Researcher: The target is a DUF4258 domain-containing protein from Thermoproteota. The site in question spans several strands, the loops beside them and part of a helix, and the binder is a nanobody.

The target sequence is: MVVLSPLYSLHVSKHARERMEERRVSLDEVIEALEDPVQIVYDEENDVYLALGSNEIAVVYAARGRVVEIVTVLRRQEYEALVGRLQGRRYKVVY

The starting nanobody is: EVQLVESGGGLVQPGGSLTLSCAASGSISSFLVTAWYRQAPGKKRELVAGITSLGSTNYADSVKGRFTISRDNAKNSVYLQMNSLRAEDTAVYYCAVILTPQDPPGHWGQGTLVTVSS

Modeller: Every structure and binding effect here is computed from models of the complex, and none is measured. Numbering runs sequentially along each chain, without an antibody scheme. The starting nanobody, our first working design, cannot be placed reliably on the target.

Researcher: What does T100→V do in the binder's CDR3?

Modeller: Predicted affinity is about the same, so the working design keeps threonine. Valine replaces a hydroxyl with a methyl group and rests against target Y8, but there is no dependable starting pose to compare that contact with.

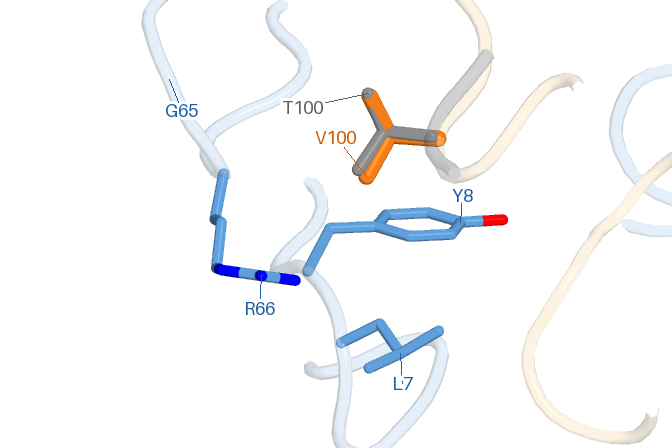
T100→V is shown with the old side chain in gray, the new one in orange, and target L7, Y8, G65 and R66 in blue. The close-ups each come from a single predicted structure, whose polar contacts are dashed; the discussion ignores those that don't recur across predictions.

Researcher: And I51→P, in CDR2?

Modeller: That variant is predicted to bind worse and is dropped. Neither version has a trustworthy pose, so contacts cannot explain it. Proline removes a backbone NH and may distort the strand leading into the loop.

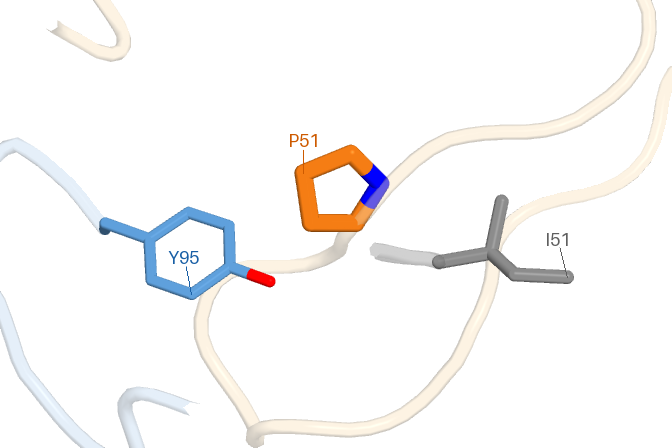
I51→P is shown with target Y95.

Researcher: What about Q102→A, in CDR3?

Modeller: Predicted affinity rises sharply, and the mutation enters the working design. The nanobody now takes a well-defined pose, with A102 against R66 in a target loop. A small methyl group plausibly fits where the longer, polar glutamine does not, letting CDR3 settle onto the surface.

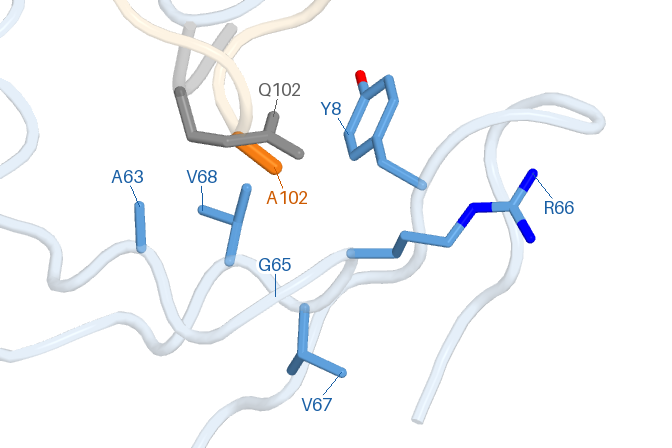
Q102→A is shown near target Y8, A63, R66 and V68, with the old binder laid onto the new pose.

Researcher: With A102 in place, how does I98→P in CDR3 fare?

Modeller: It is expected to be a much weaker binder, so isoleucine stays. I98 only grazes target I40, V94 and Y95, and proline keeps no consistent contact. Binder L32 and V33 gain packing on target Y8 and P37, but binder T100 leaves target Y8 and binder P105 leaves target V94. This suggests that I98 helps hold the loop in shape.

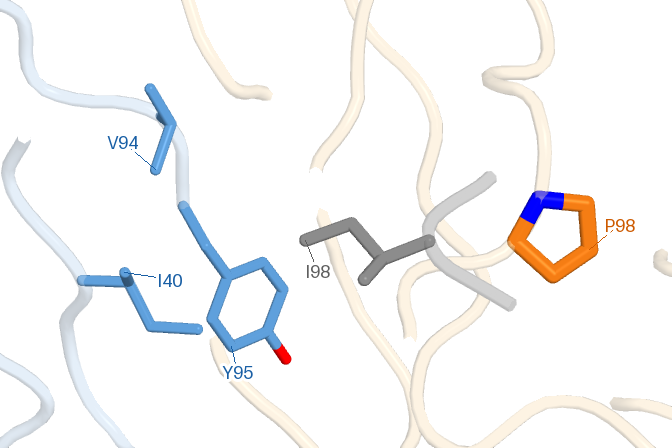
I98→P is shown beside target I40, V94 and Y95.

Researcher: What happens with T100→I?

Modeller: The mutation is predicted to diminish binding and is not kept. Both side chains lie against target L7 and Y8. Nearby, binder P101 picks up target V68, while binder A102 trades target R66 for A63. The extra bulk may nudge the loop tip out of its preferred position.

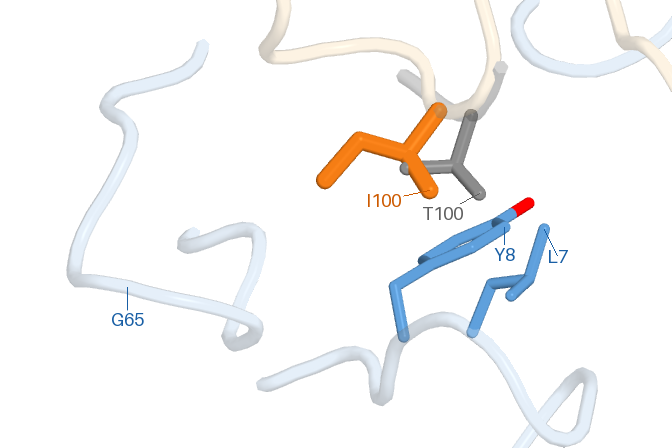
T100→I is shown with target L7, Y8 and G65.

Researcher: And G50→D, at the start of CDR2?

Modeller: Predicted affinity falls steeply, and glycine remains. G50 just brushes target Y95, whereas the aspartate forms a salt bridge with target R66 in a different pose. A charged group is probably hard to bury beside the tyrosine ring, and the new ion pair does not appear to compensate for the rearrangement.

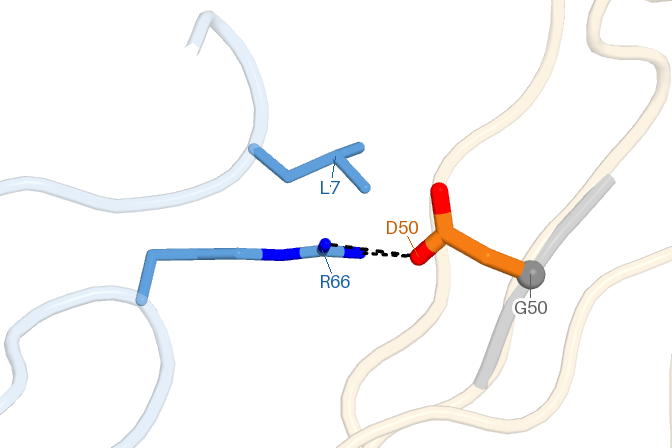
G50→D is shown with target L7 and R66, with the old binder laid onto the new pose.

Researcher: Further along CDR2, what does L54→R do?

Modeller: It is expected to enhance affinity, and it joins A102 in the working design. Leucine sits against target D36, a nonpolar group beside an acid. Arginine lies along both E35 and D36 of the target and makes a salt bridge with E35. Its length and positive charge seem well matched to this acidic patch at the end of the helix.

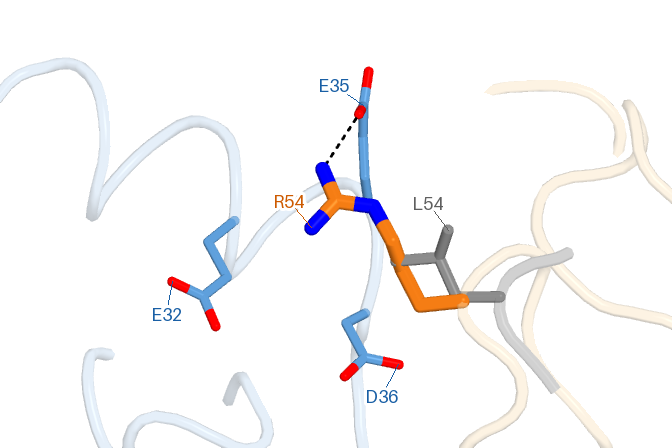
L54→R is shown beside target E32, E35 and D36.

Researcher: How about P105→R, in CDR3?

Modeller: This variant is predicted to bind better, so R105 is carried forward with R54 and A102. Proline's packing against target V94 gives way to hydrogen bonds from arginine to target Y42 and Y49. Binder L32 also gains target P37, while binder P101 stops packing against target Y61. The likely benefit is a long hydrogen-bond donor that reaches the tyrosines, though a freer backbone may contribute.

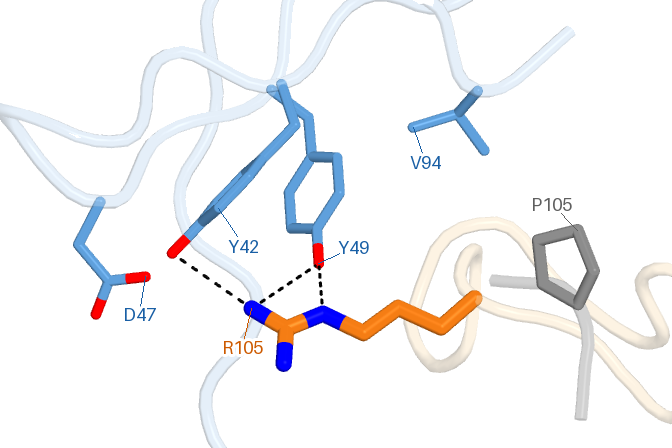
P105→R is shown with target Y42, D47, Y49 and V94.

Researcher: In CDR1, what comes of V33→T?

Modeller: Predicted binding is essentially unchanged, and valine stays. The two similarly shaped side chains both lean on target Y95. Binder I51 and N58 gain hydrogen bonds to that tyrosine, I51 through its backbone, and binder T52 meets target P37. However, a salt bridge that R54 makes to target E32 in the working design disappears, so the changes may cancel.

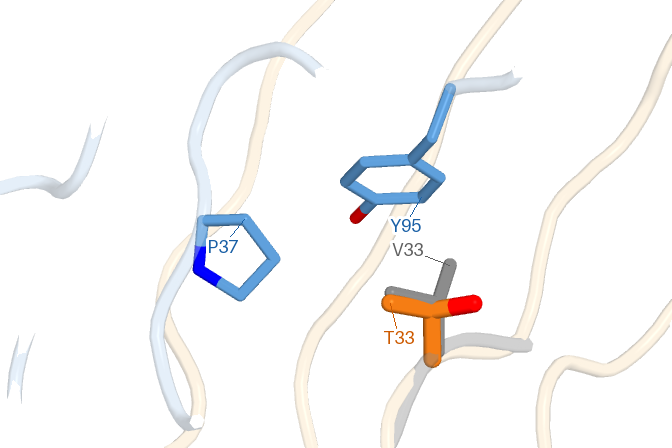
V33→T is shown next to target P37 and Y95.

Researcher: Back in CDR3, what about I98→W?

Modeller: It is expected to reduce affinity greatly and is set aside. Tryptophan presses on target V94, where isoleucine makes only light contact. Binder V33 replaces L32 against target P37, binder S53 hydrogen-bonds to the backbone of target E35, and binder P101 packs against target Y61. These gains do not explain the result, but the large ring may strain the fit.

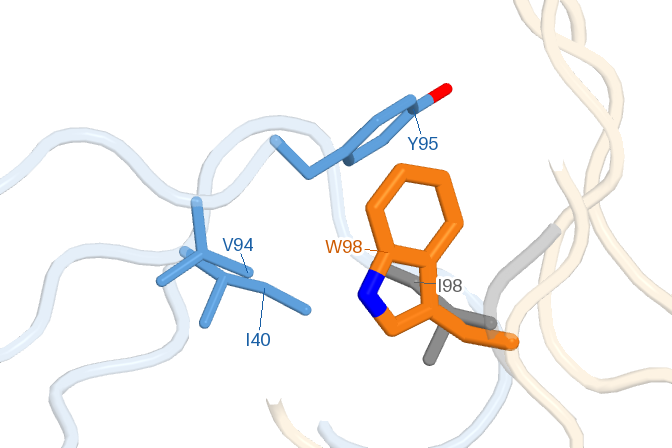
I98→W is shown with target I40, V94 and Y95.

Researcher: What does N58→D do in CDR2?

Modeller: The variant is predicted to bind far worse, so asparagine is retained. N58 hydrogen-bonds to the backbone of target V38. Aspartate instead sits against target R66 in a salt bridge, with the nanobody docked differently. It has nearly the same shape but is charged and lacks the amide's donor group, which the original pose may need.

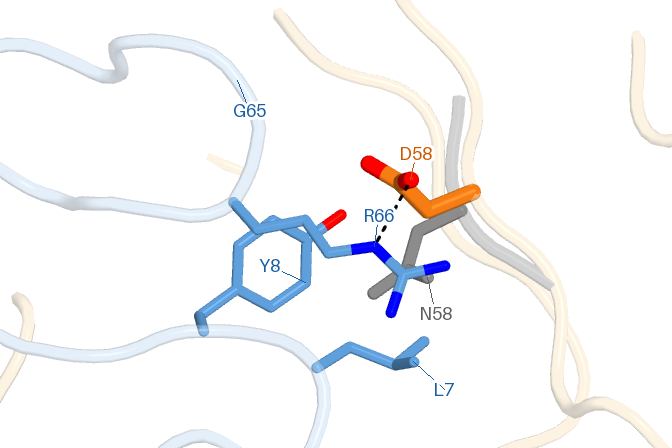
N58→D is shown with target L7, Y8, G65 and R66, with the old binder laid onto the new pose.

Researcher: And P104→I, in CDR3?

Modeller: Predicted affinity falls, and proline stays. P104 rests on target Y49, while isoleucine also reaches target I40 and V94. Binder P101 gains packing on target Y61, but binder R54 loses its bridge to target E32. Proline's restraint on the loop may be worth more than the added nonpolar contact.

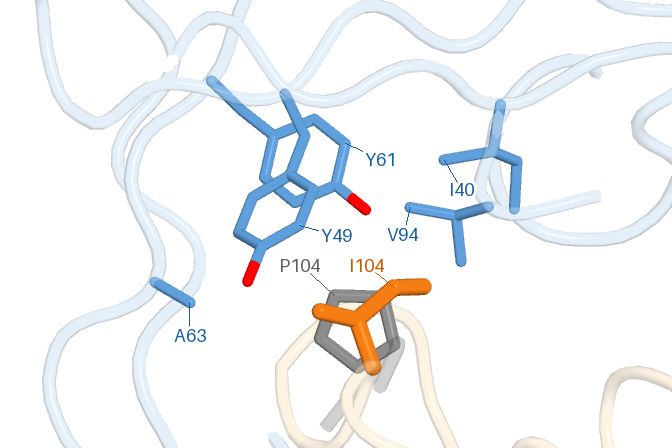
P104→I is shown among target I40, Y49, Y61, A63 and V94.

Researcher: In the same loop, how does P101→L fare?

Modeller: It is predicted to diminish binding severely and is not adopted. P101 nestles against target Y8 and L34, and its backbone hydrogen-bonds to target Y61. Leucine keeps all of this and adds packing on Y61. The bridge from binder R54 to target E32 goes, but V33→T loses that too without a net cost, so the contacts leave this drop unexplained.

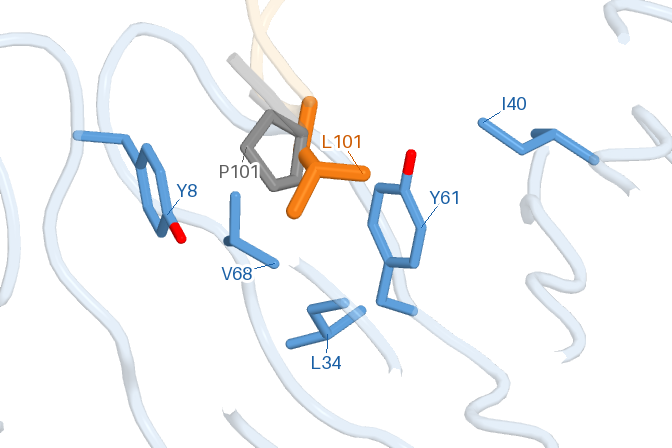
P101→L is shown with target Y8, L34, I40, Y61 and V68.

Researcher: What about T100→S?

Modeller: Expected affinity holds roughly level, and the working design keeps T100. Threonine touches target L7 and Y8, while serine, one methyl smaller, touches only L7. Contact with Y8 from this position therefore seems dispensable.

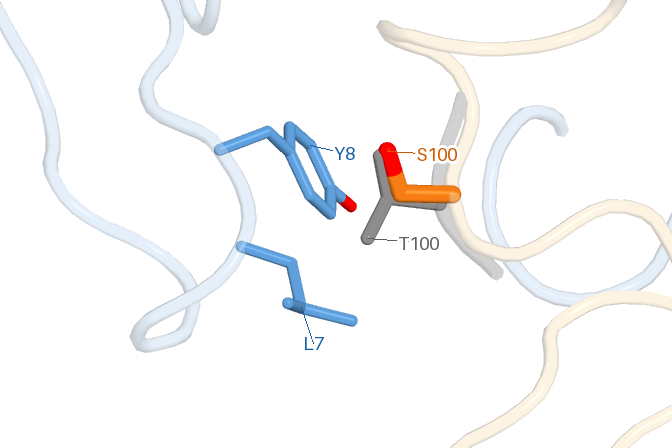
T100→S is shown beside target L7 and Y8.

Researcher: What happens with N58→Y?

Modeller: This variant is expected to be a weaker binder and is dropped. Asparagine's hydrogen bond to the backbone of target V38 is replaced by a glancing touch on target Y95, and binder R54 loses target E32. Together with the aspartate variant, this points to a need for a compact, neutral amide.

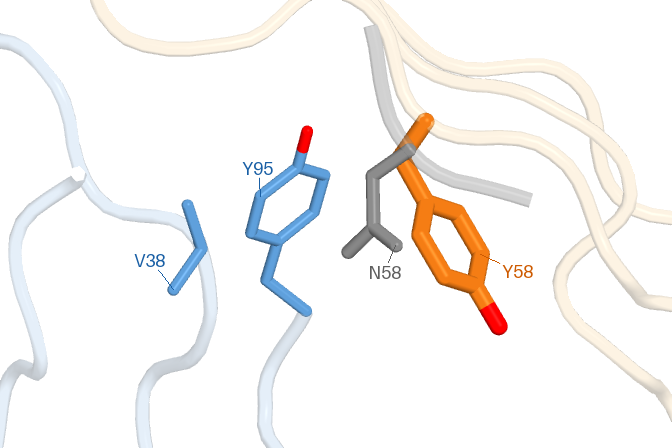
N58→Y is shown with target V38 and Y95.

Researcher: And G50→F?

Modeller: Predicted affinity falls a long way, so glycine stays. Where G50 hardly meets target Y95, phenylalanine packs against both it and target V38. Binder S53 and P101 gain contacts with target E35 and Y61. However, binder framework residue Y37 loses its hydrogen bond to the backbone of target V94, and binder L32 and R54 lose target P37 and E32. The ring may act as a wedge between the surfaces.

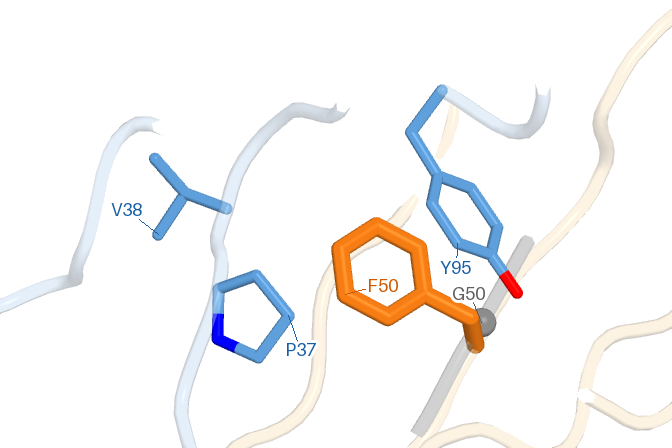
G50→F is shown near target P37, V38 and Y95.

Researcher: What does P101→W do?

Modeller: It is predicted to bind about equally well, and proline is retained. Tryptophan keeps target L34 and the backbone hydrogen bond to target Y61, exchanging target Y8 for L10, E35 and V68. Binder A102 shifts from target R66 to Y8, and binder T100 loses target L7. The new packing may offset the losses, and size alone evidently cannot explain the leucine result.

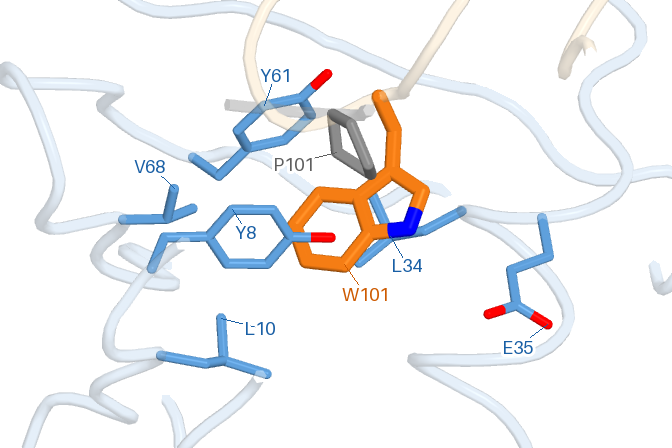
P101→W is shown among target Y8, L10, L34, E35, Y61 and V68.

Researcher: How does G50→W fare?

Modeller: It is expected to reduce affinity drastically and is not kept. Glycine sits lightly against target Y95, but with tryptophan the complex has no reliable arrangement. Since acidic and aromatic replacements both fare badly, there is probably little room for a side chain here.

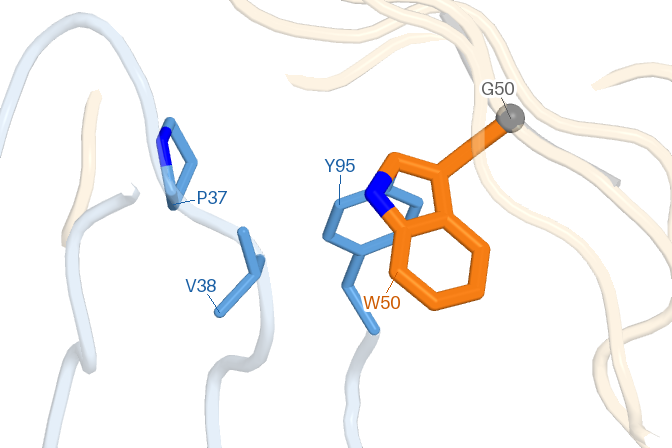
G50→W is shown with target P37, V38 and Y95, with the variant laid onto the earlier design's pose.

Researcher: Which design ranks highest overall?

Modeller: The one combining L54→R, Q102→A and P105→R. It is predicted to bind far better than the starting nanobody, and its interface is modelled with confidence.

Its sequence is: EVQLVESGGGLVQPGGSLTLSCAASGSISSFLVTAWYRQAPGKKRELVAGITSRGSTNYADSVKGRFTISRDNAKNSVYLQMNSLRAEDTAVYYCAVILTPADPRGHWGQGTLVTVSS

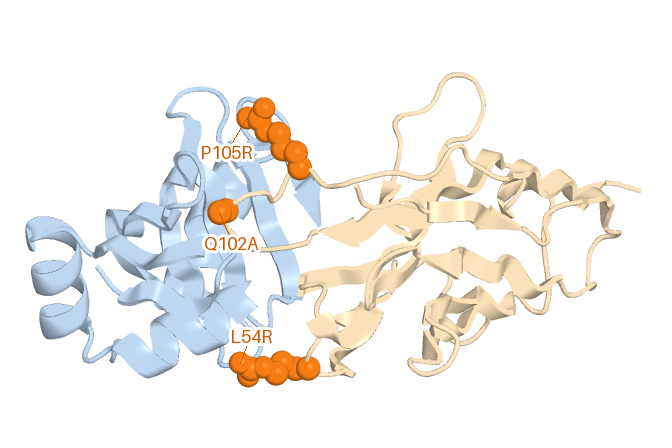
The whole final complex is shown with the target in pale blue, the binder in pale orange, and the side chains that differ from the start as orange spheres.

Researcher: So what does this target want from a binder?

Modeller: In CDR3, the predictions favor a small side chain at 102, with alanine against target R66, and a long donor at 105, with arginine reaching target Y42 and Y49. Binder P101 fits target Y8, L34 and Y61, and binder P104 covers target Y49. Position 101 also accepts tryptophan, though not leucine. Position 100 suits a modest residue such as threonine or serine better than isoleucine.

In CDR2, they favor polar partners for the target's acidic patch: arginine at 54 for E32 and E35, and binder T52 and S56 hydrogen-bonding to D36. Binder N58 and Y37 hold the target backbone at V38 and V94. Binder V33, A35 and L47 surround target Y95, and binder L32 lies against target E35 and P37. For binder positions 32, 35, 37, 47, 52 and 56, the evidence is modelled contact alone.

The predictions argue against bulk or negative charge at binder G50, aspartate or tyrosine at 58, proline at 51 or 98, tryptophan at 98, and isoleucine at 104. Positions that scarcely touch the target can still be very sensitive, and the predictions favor matching the local charge and available space over simply adding contacts.